Substitutions in a minibinder directed at Haloferula gluconokinase

The site on Haloferula gluconokinase posed a mixed chemical problem. Its loops and helices presented aromatic and aliphatic side chains among charged residues and exposed backbone groups, so a binder had to cover nonpolar surface while providing partners for the polar atoms it buried.

Target sequence: MQSTPTDSKKVIVAGVSGSGKTTIGLELARMLDAEFLDGDDYHRPESVAKMAGGEALTDEDRAGWLTELGETMSNRHCPTVLACSALKKIYRDRLRELCDGLSFVLLTADTAEIRERMKERGKDDGHFMPPALLDSQLATLETGDDMIVVENVGPPEEVAARIFKLI

Starting sequence of the 88-residue, three-helix minibinder: RKFKFSDETLDKLVDLFVEIADKAFKKFEEGGEDFDPKEFYREALEELAERSREFIRENPDLDEEEKEDVRAFFAYNFYHFMRDLLAQ

Modelled complex:
């Protein structure tokens, strides 16, 4: 069975915080004439309330979040790009169970570049991430052949063009 | 840009926020079975508020709009830091 046409392409841009998911995802969405979604917007209300009270999400809470994301992607009938860290293979497997035809693109960069991007991103949007949390995300990241790996070097439009050629 | 600080002021605020957030992250990581999320969150917010007031006091040339932006900077970044931390 042949892959979906461009008007039904579904791409997840993954990576740790500061890897460029939003910037590259938006540029890729522009190239695909696709809808752009931010995975952080899809936590269930009860999970949002837990975090507002200081509680870490459990594996069950994340399952609800992944379900919401997978169903949202599955219900789209247009090209769609989702920015989502998707750090563990089990998360990616769950999304694939819920939505056929997902392409996962992992954005990589060296640690020093990620830290510098986080400072620059924060100046632009006022959102900063501490280095210790970045290190935790890098330690959590499970790379594998279930992802297309793209190094985030060069202008965003060139990075997005490289992704476009591979998907 | 969300905030219109000078580069020098923004660098100071970023350094201070990173210090606060790294401390909170260490407490979160060390948690253990006696960890109380509400107490953790409250303590982090209290430190944030205290450091924000201290920053404003130590920088008397800030105008009133800039003082409000300092408070907003810390609140905004703390919210996102906690979301990233607690959602992992």
């Amino acid at each position: 069975m042949q892959s979906t046409p461009t008007d039904s392409k579904k791409v997840i841009v993954a990576g740790v915080s500061g890897s460029g998911k939003t910037t590259i995802g938006l540029e890729l969405a522009r190239m695909l004439d696709a809808e752009f979604l931010d995975g952080d917007d899809y936590h269930r209300p009860e999970s949002v309330a837990k975090m507002a009270g200081g509680e870490a999400l459990t594996d069950e809470d994340r399952a609800g979040w992944l379900t919401e994301l997978g169903e949202t992607m599955s219900n789209r009938h247009c090209p769609t790009v989702l920015a989502c860290s998707a750090l563990k293979k089990i998360y990616r497997d769950r999304l694939r169970e819920l939505c056929d035809g997902l392409s996962f693109v992992l954005l990589t960069a060296d640690t020093a570049e990620i830290r510098e991007r986080m400072k620059e991103r924060g100046k632009d949007d006022g959102h900063f991430m501490p280095p210790a949390l970045l290190d935790s995300q890098l330690a959590t990241l499970e790379t594998g052949d279930d992802m297309i790996v793209v190094e985030n070097v060069g202008p965003p439009e060139e990075v997005a063009a490289r992704i476009f050629k591979l998907i | 840009r969300k905030f219109k600080f000078s580069d020098e002021t923004l660098d100071k605020l970023v350094d201070l926020f990173v210090e606060i957030a790294d401390k909170a992250f260490k407490k979160f990581e060390e948690g253990g079975e006696d960890f109380d999320p509400k107490e953790f969150y409250r303590e982090a917010l209290e430190e944030l508020a205290e450091r924000s007031r201290e920053f404003i006091r130590e920088n008397p040339d800030l105008d009133e709009e800039e003082k409000e932006d300092v408070r907003a900077f810390f609140a905004y970044n703390f919210y996102h830091f906690m979301r990233d931390l607690l959602a992992q």

All structures and binding effects came from computation, with no experimental measurement. Each round compared a variant with the parent sequence, the best design up to that point, and substitutions were kept only where stated. Gluconokinase residues are marked "target", and all others belong to the binder.

1. L10K was predicted to impair binding. In helix 1, L10 had rested against target K123 and F128, whereas the variant could not be placed reliably. Lysine probably suited neither neighbour, bringing a positive charge beside another lysine and replacing a branched hydrocarbon next to the aromatic ring.

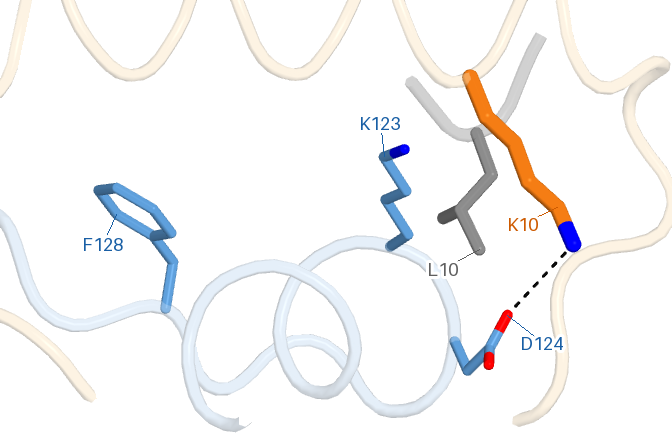
L10K is shown with the old side chain in gray, the new one in orange, and target K123, D124 and F128 in blue. Only one of the repeated predictions is pictured each time, with dashes for its possible hydrogen bonds; the text goes by what most predictions agree on, which may be fewer bonds.

2. With N77L, predicted affinity fell. The amide of N77, in helix 3, had hydrogen-bonded to the backbone of target G126, H127 and F128. Leucine has a similar size but no side-chain donor or acceptor, which probably explained why no dependable binding geometry emerged.

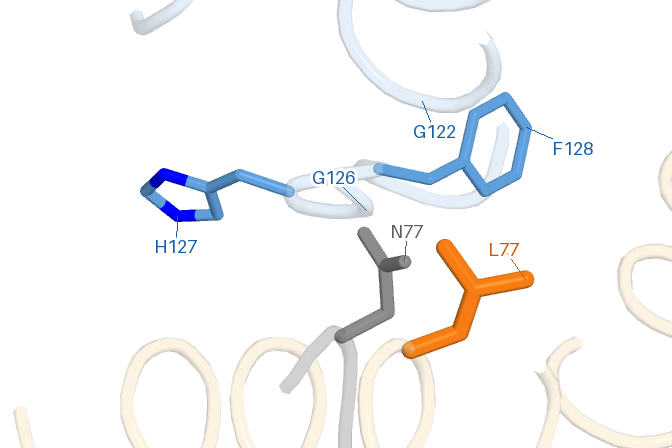
N77L is shown with target G122, G126, H127 and F128.

3. R83S left computed binding about the same. The helix 3 arginine had bonded to the backbone of target D40 and lain against target M51, while serine only grazed that methionine. Elsewhere, L86 gained a backbone hydrogen bond to target R62, and packing on target G54 and E55 was reduced. Arginine appeared dispensable in this parent sequence.

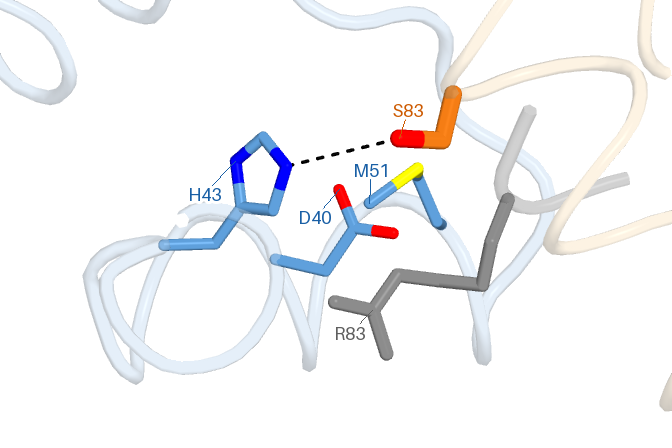
R83S is shown with target D40, H43 and M51.

4. Y41R/H80Q came out behind in the prediction. Y41 in helix 2 had covered target G54, and H80 in helix 3 had met target H127. Exchanging both rings for flexible polar chains may have cost packing surface, but the variant's placement was uncertain and neither substitution was tested alone.

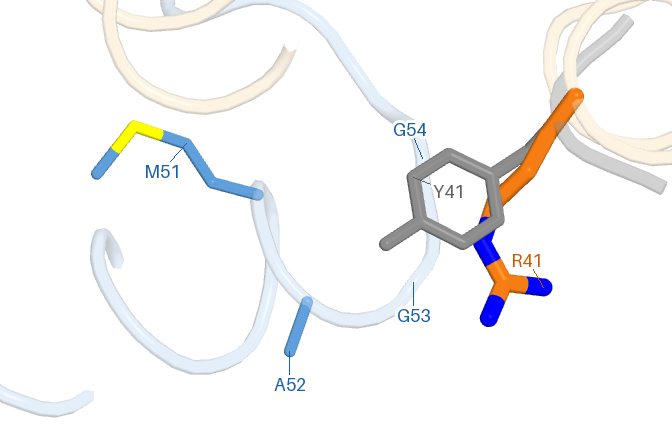
Y41R is shown with target M51, A52, G53 and G54.

5. F25R/P37V/L85D sent computed binding sharply down. F25 in helix 1 had packed against target A132, L133 and S136, P37 in helix 2 had touched target E55, and L85 in helix 3 had skimmed target L133. No credible complex was obtained. Two new charges near that nonpolar target leucine were a plausible cause, although the three effects could not be separated.

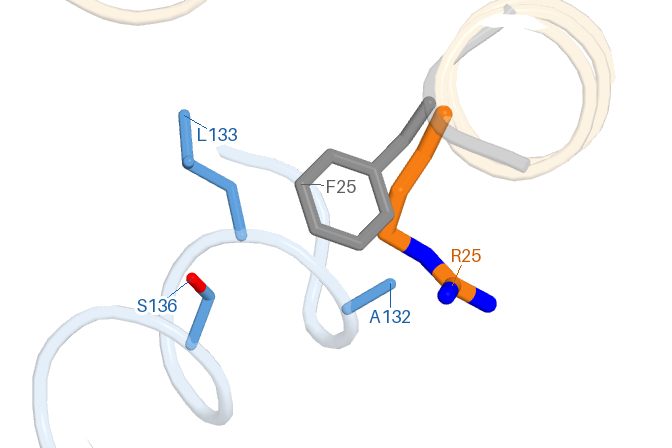
F25R is shown with target A132, L133 and S136, with the variant laid onto the earlier design's pose.

6. A87I was predicted to improve binding and entered the parent sequence. Near the end of helix 3, alanine had made only glancing contact with target H43, M51, L57 and R62. Isoleucine reached target W65, and burying its larger hydrocarbon surface against the indole ring probably supplied the gain. Y79 also settled against target M51, Y41 moved from target G54 to target A56, and R83 lost its bond to the backbone of target D40 while gaining packing on that residue.

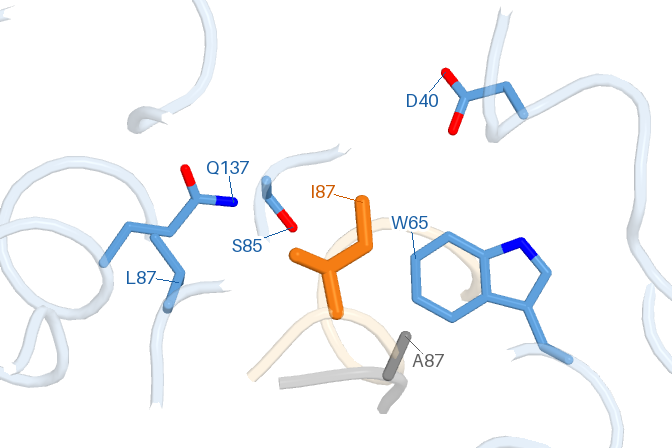
A87I is shown with target W65, S85, L87 and Q137, with the old binder laid onto the new pose.

7. With P37Y/K38R, predicted affinity fell steeply, and the binder had no well-defined position on the target. In helix 2, P37 had scarcely reached target A56 and K38 had lacked a steady partner, so the contacts did not explain a loss of this size.

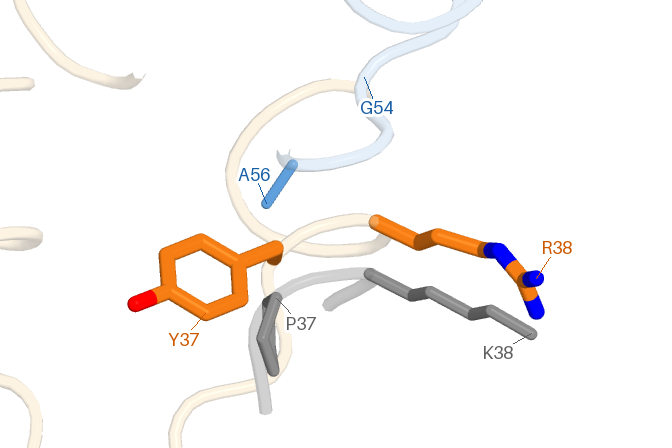
P37Y/K38R is shown with target G54 and A56.

8. H80M/L86G lowered computed binding. Methionine preserved the contact with target H127. L86 in helix 3 had packed against target L57, D61 and R62, but glycine merely brushed target Y91. The binder shifted, bringing A75 onto target M51 and A52 and breaking the bond from Y76 to the backbone of target D125. Glycine's missing side chain and weak helix preference offered a likely explanation, though H80M may have contributed.

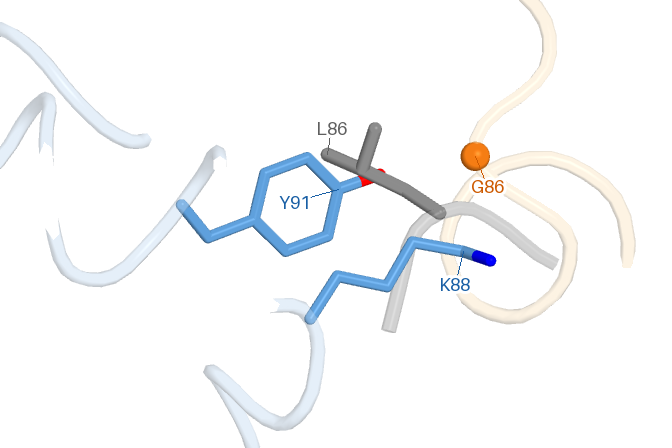
L86G is shown with target K88 and Y91, with the old binder laid onto the new pose.

9. K2R/N77M/Q88N came out far behind in the prediction. K2, in the N-terminal loop, had adjoined target D124 to G126, N77 had bonded to the backbone of target G126 and F128, and the terminal Q88 had bonded to target Y91 and S136. The variant could not be positioned with confidence. Loss of the N77 amide was a reasonable suspect given round 2, but the other substitutions may have deepened the fall.

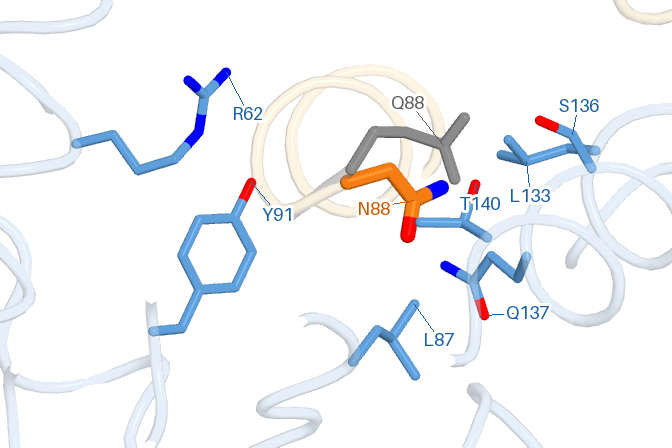
Q88N is shown with target Y91, L133, S136, Q137 and T140.

10. For F25L/R83K/Q88Y, predicted affinity rose, and all three substitutions were carried forward. L25 retained packing on target A132 and S136, and K83 kept the salt bridge that arginine had by then formed with target D40. Residue 88 left target Y91 and S136, as tyrosine hydrogen-bonded to target D40 and lay against target W65 and S85. Its ring and hydroxyl may have offset losses elsewhere, including the bond from D22 to the backbone of target A132, but no single substitution could be credited.

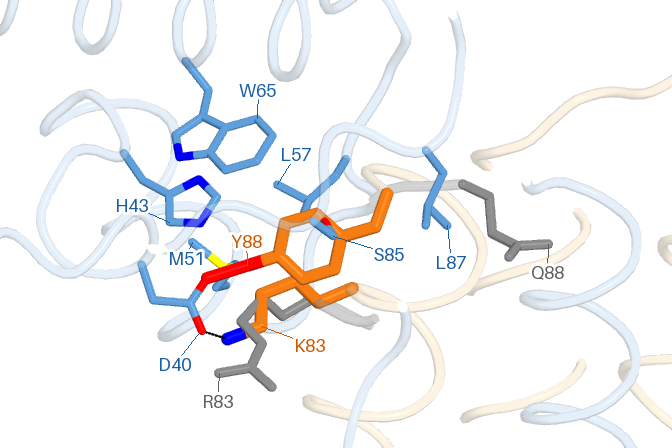
R83K/Q88Y is shown with target D40, M51, W65 and S85.

11. V18Y/Y88M came out ahead in the prediction and became the parent sequence. In helix 1, valine had touched only target P131, whereas tyrosine spread along target F128 to P131 and bonded to the backbone of target M129. M88 gave up the former tyrosine's partners for target L133, S136, Q137 and T140, with its backbone bonded to target K88 and Y91. D84 also gained hydrogen bonds to target S17 and Q137. Broader loop coverage and the fit of a flexible nonpolar chain along a target helix could both have helped.

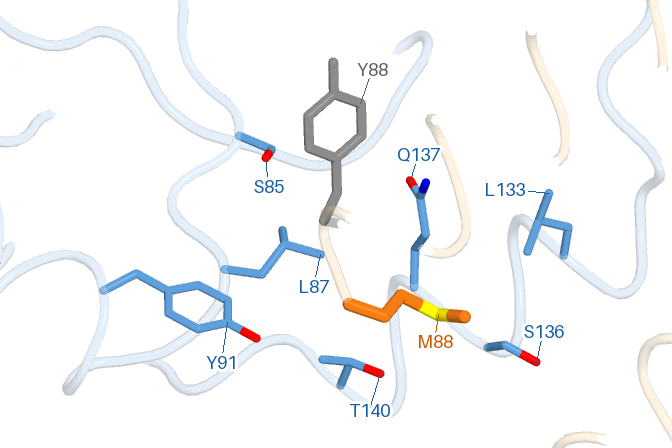
Y88M is shown with target Y91, L133, S136, Q137 and T140.

12. L10F/Y76N/H80Y was predicted to impair binding. F10 kept target F128 and added target K123, while Y80 stayed against target H127. In helix 3, Y76 had bonded to the backbone of target D125 and covered target G126 and H127; asparagine bonded to the backbone of target G126 without that packing. The lost ring may have outweighed the added contacts, although extra bulk at 10 or 80 could also have been unfavorable.

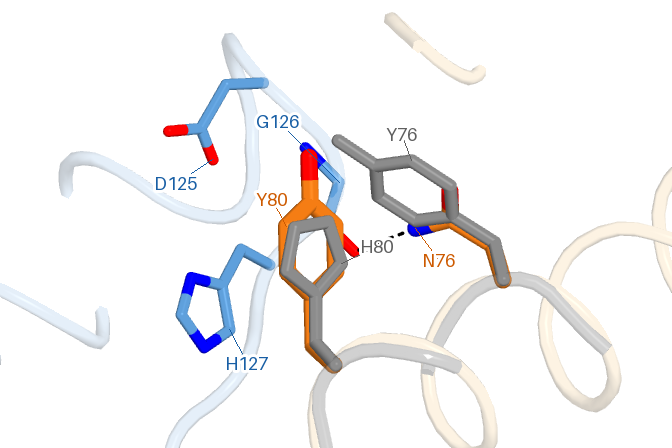
Y76N/H80Y is shown with target D125, G126 and H127.

13. P37R/L45I/I87V made little difference to predicted affinity. In helix 2, two marginal contacts became firmer: R37 formed a salt bridge with target D59 and bonded to the backbone of target L57, and I45 packed against target G54. The shorter V87 held target W65 and S85 but lost target L87 and Q137. Gains and losses may have cancelled, and the parent sequence was retained.

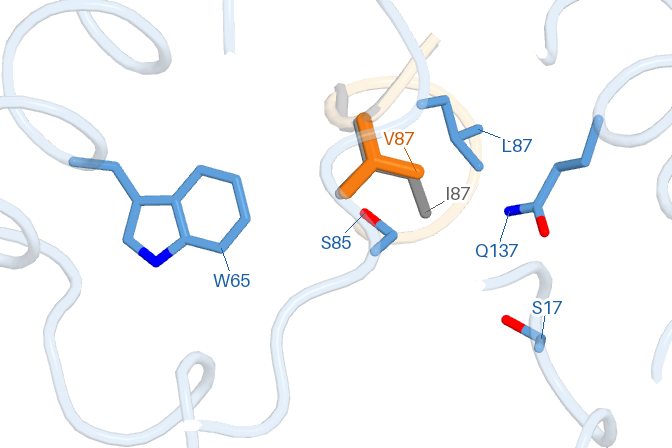
I87V is shown with target W65, S85, L87 and Q137.

14. Computed binding went down with P37Y/K83Y. Like proline, Y37 hardly touched target A56. Y83 leaned on target H43, giving up lysine's salt bridge to target D40 and its packing on target M51, and D84 lost target S17 and M129. Because serine had been tolerated at 83 earlier, ring bulk may have mattered more than charge. P37Y, shared with round 7, was also suspect.

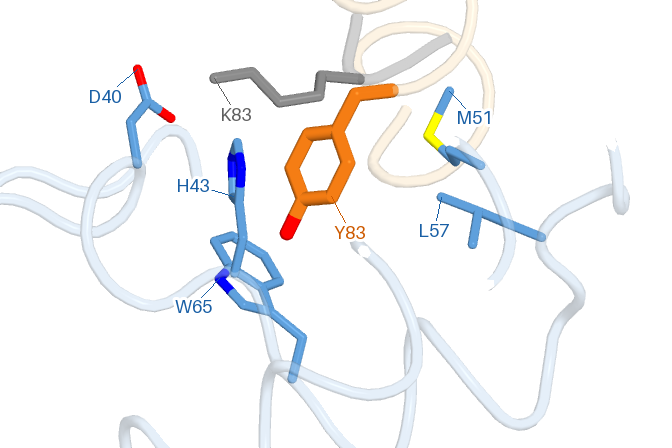
K83Y is shown with target D40, H43 and M51.

15. L45Y/D84P/M88L was predicted to impair binding severely. Residue 45 lost its faint contact with target G54. P84 kept target L133 but lacked aspartate's hydrogen bonds to target S17 and Q137, and L88 lay against target W65 and Y91, away from the helix that methionine had covered. At the N-terminus, R1 displaced K2 as the partner of the target loop. Proline, lacking a backbone NH, may have distorted helix 3, though its effect was not isolated.

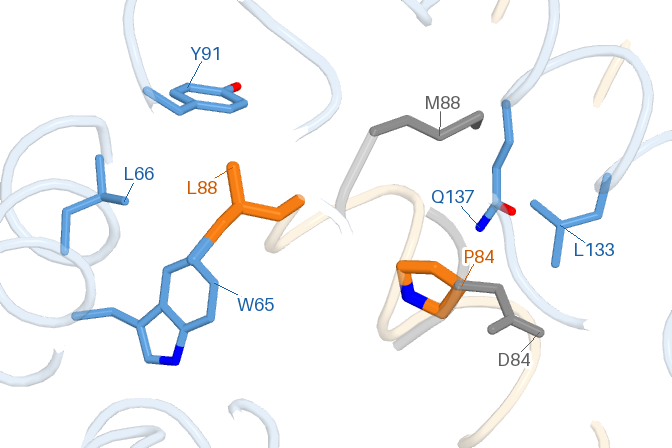
D84P/M88L is shown with target W65, Y91, L133 and Q137, with the old binder laid onto the new pose.

16. K38R/Y41H came out about level in the prediction and was not adopted. Both original residues had rested on target A56. R38 largely withdrew, while H41 packed along target G54 to A56 and bonded to the backbone of target G54. That gain may have been balanced by M82 losing target M51 and G54, and D84 losing target M129.

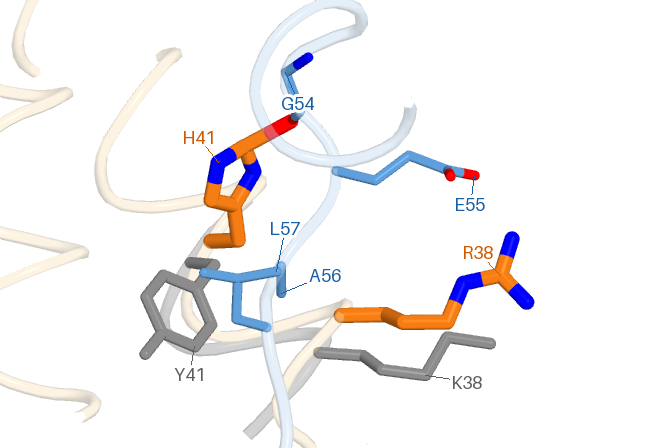
K38R/Y41H is shown with target G54, E55, A56 and L57.

The best design was the parent sequence established in round 11. It carried V18Y/F25L/R83K/A87I/Q88M, came out far ahead of the starting design in the prediction, and had a confidently modelled interface.

Final sequence: RKFKFSDETLDKLVDLFYEIADKALKKFEEGGEDFDPKEFYREALEELAERSREFIRENPDLDEEEKEDVRAFFAYNFYHFMKDLLIM

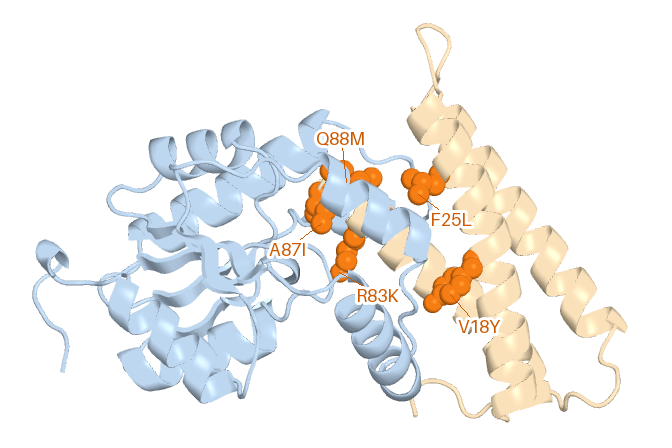
The whole final complex is shown with the target in pale blue, the binder in pale orange, and side chains that differ from the start as orange spheres.

The predictions favored a binder that met the target segment from D124 to P131 with both packing and hydrogen bonds to its backbone. Nonpolar L10, V14 and F73 covered target F128, asparagine at 77 supplied backbone partners, and tyrosines at 18 and 76 combined the two roles. At the C-terminus, the predictions favored substantial nonpolar side chains: leucine at 86 against target L57, isoleucine at 87 against target W65, and methionine at 88 along the helix bearing target L133, which L25 also touched. Aspartate at 84 and lysine at 83 provided polar partners for target S17 and D40, although a charge at 83 was not shown to be essential.

Single substitutions gave the clearest support for isoleucine at 87 and for avoiding lysine at 10 or a nonpolar replacement at 77. Combined substitutions argued, less directly, against charges at 25 and 85, tyrosine at 37 or 83, loss of the ring at 76, and proline or glycine late in helix 3. Additional polar contacts from helix 2 brought no net predicted gain in the combinations tried.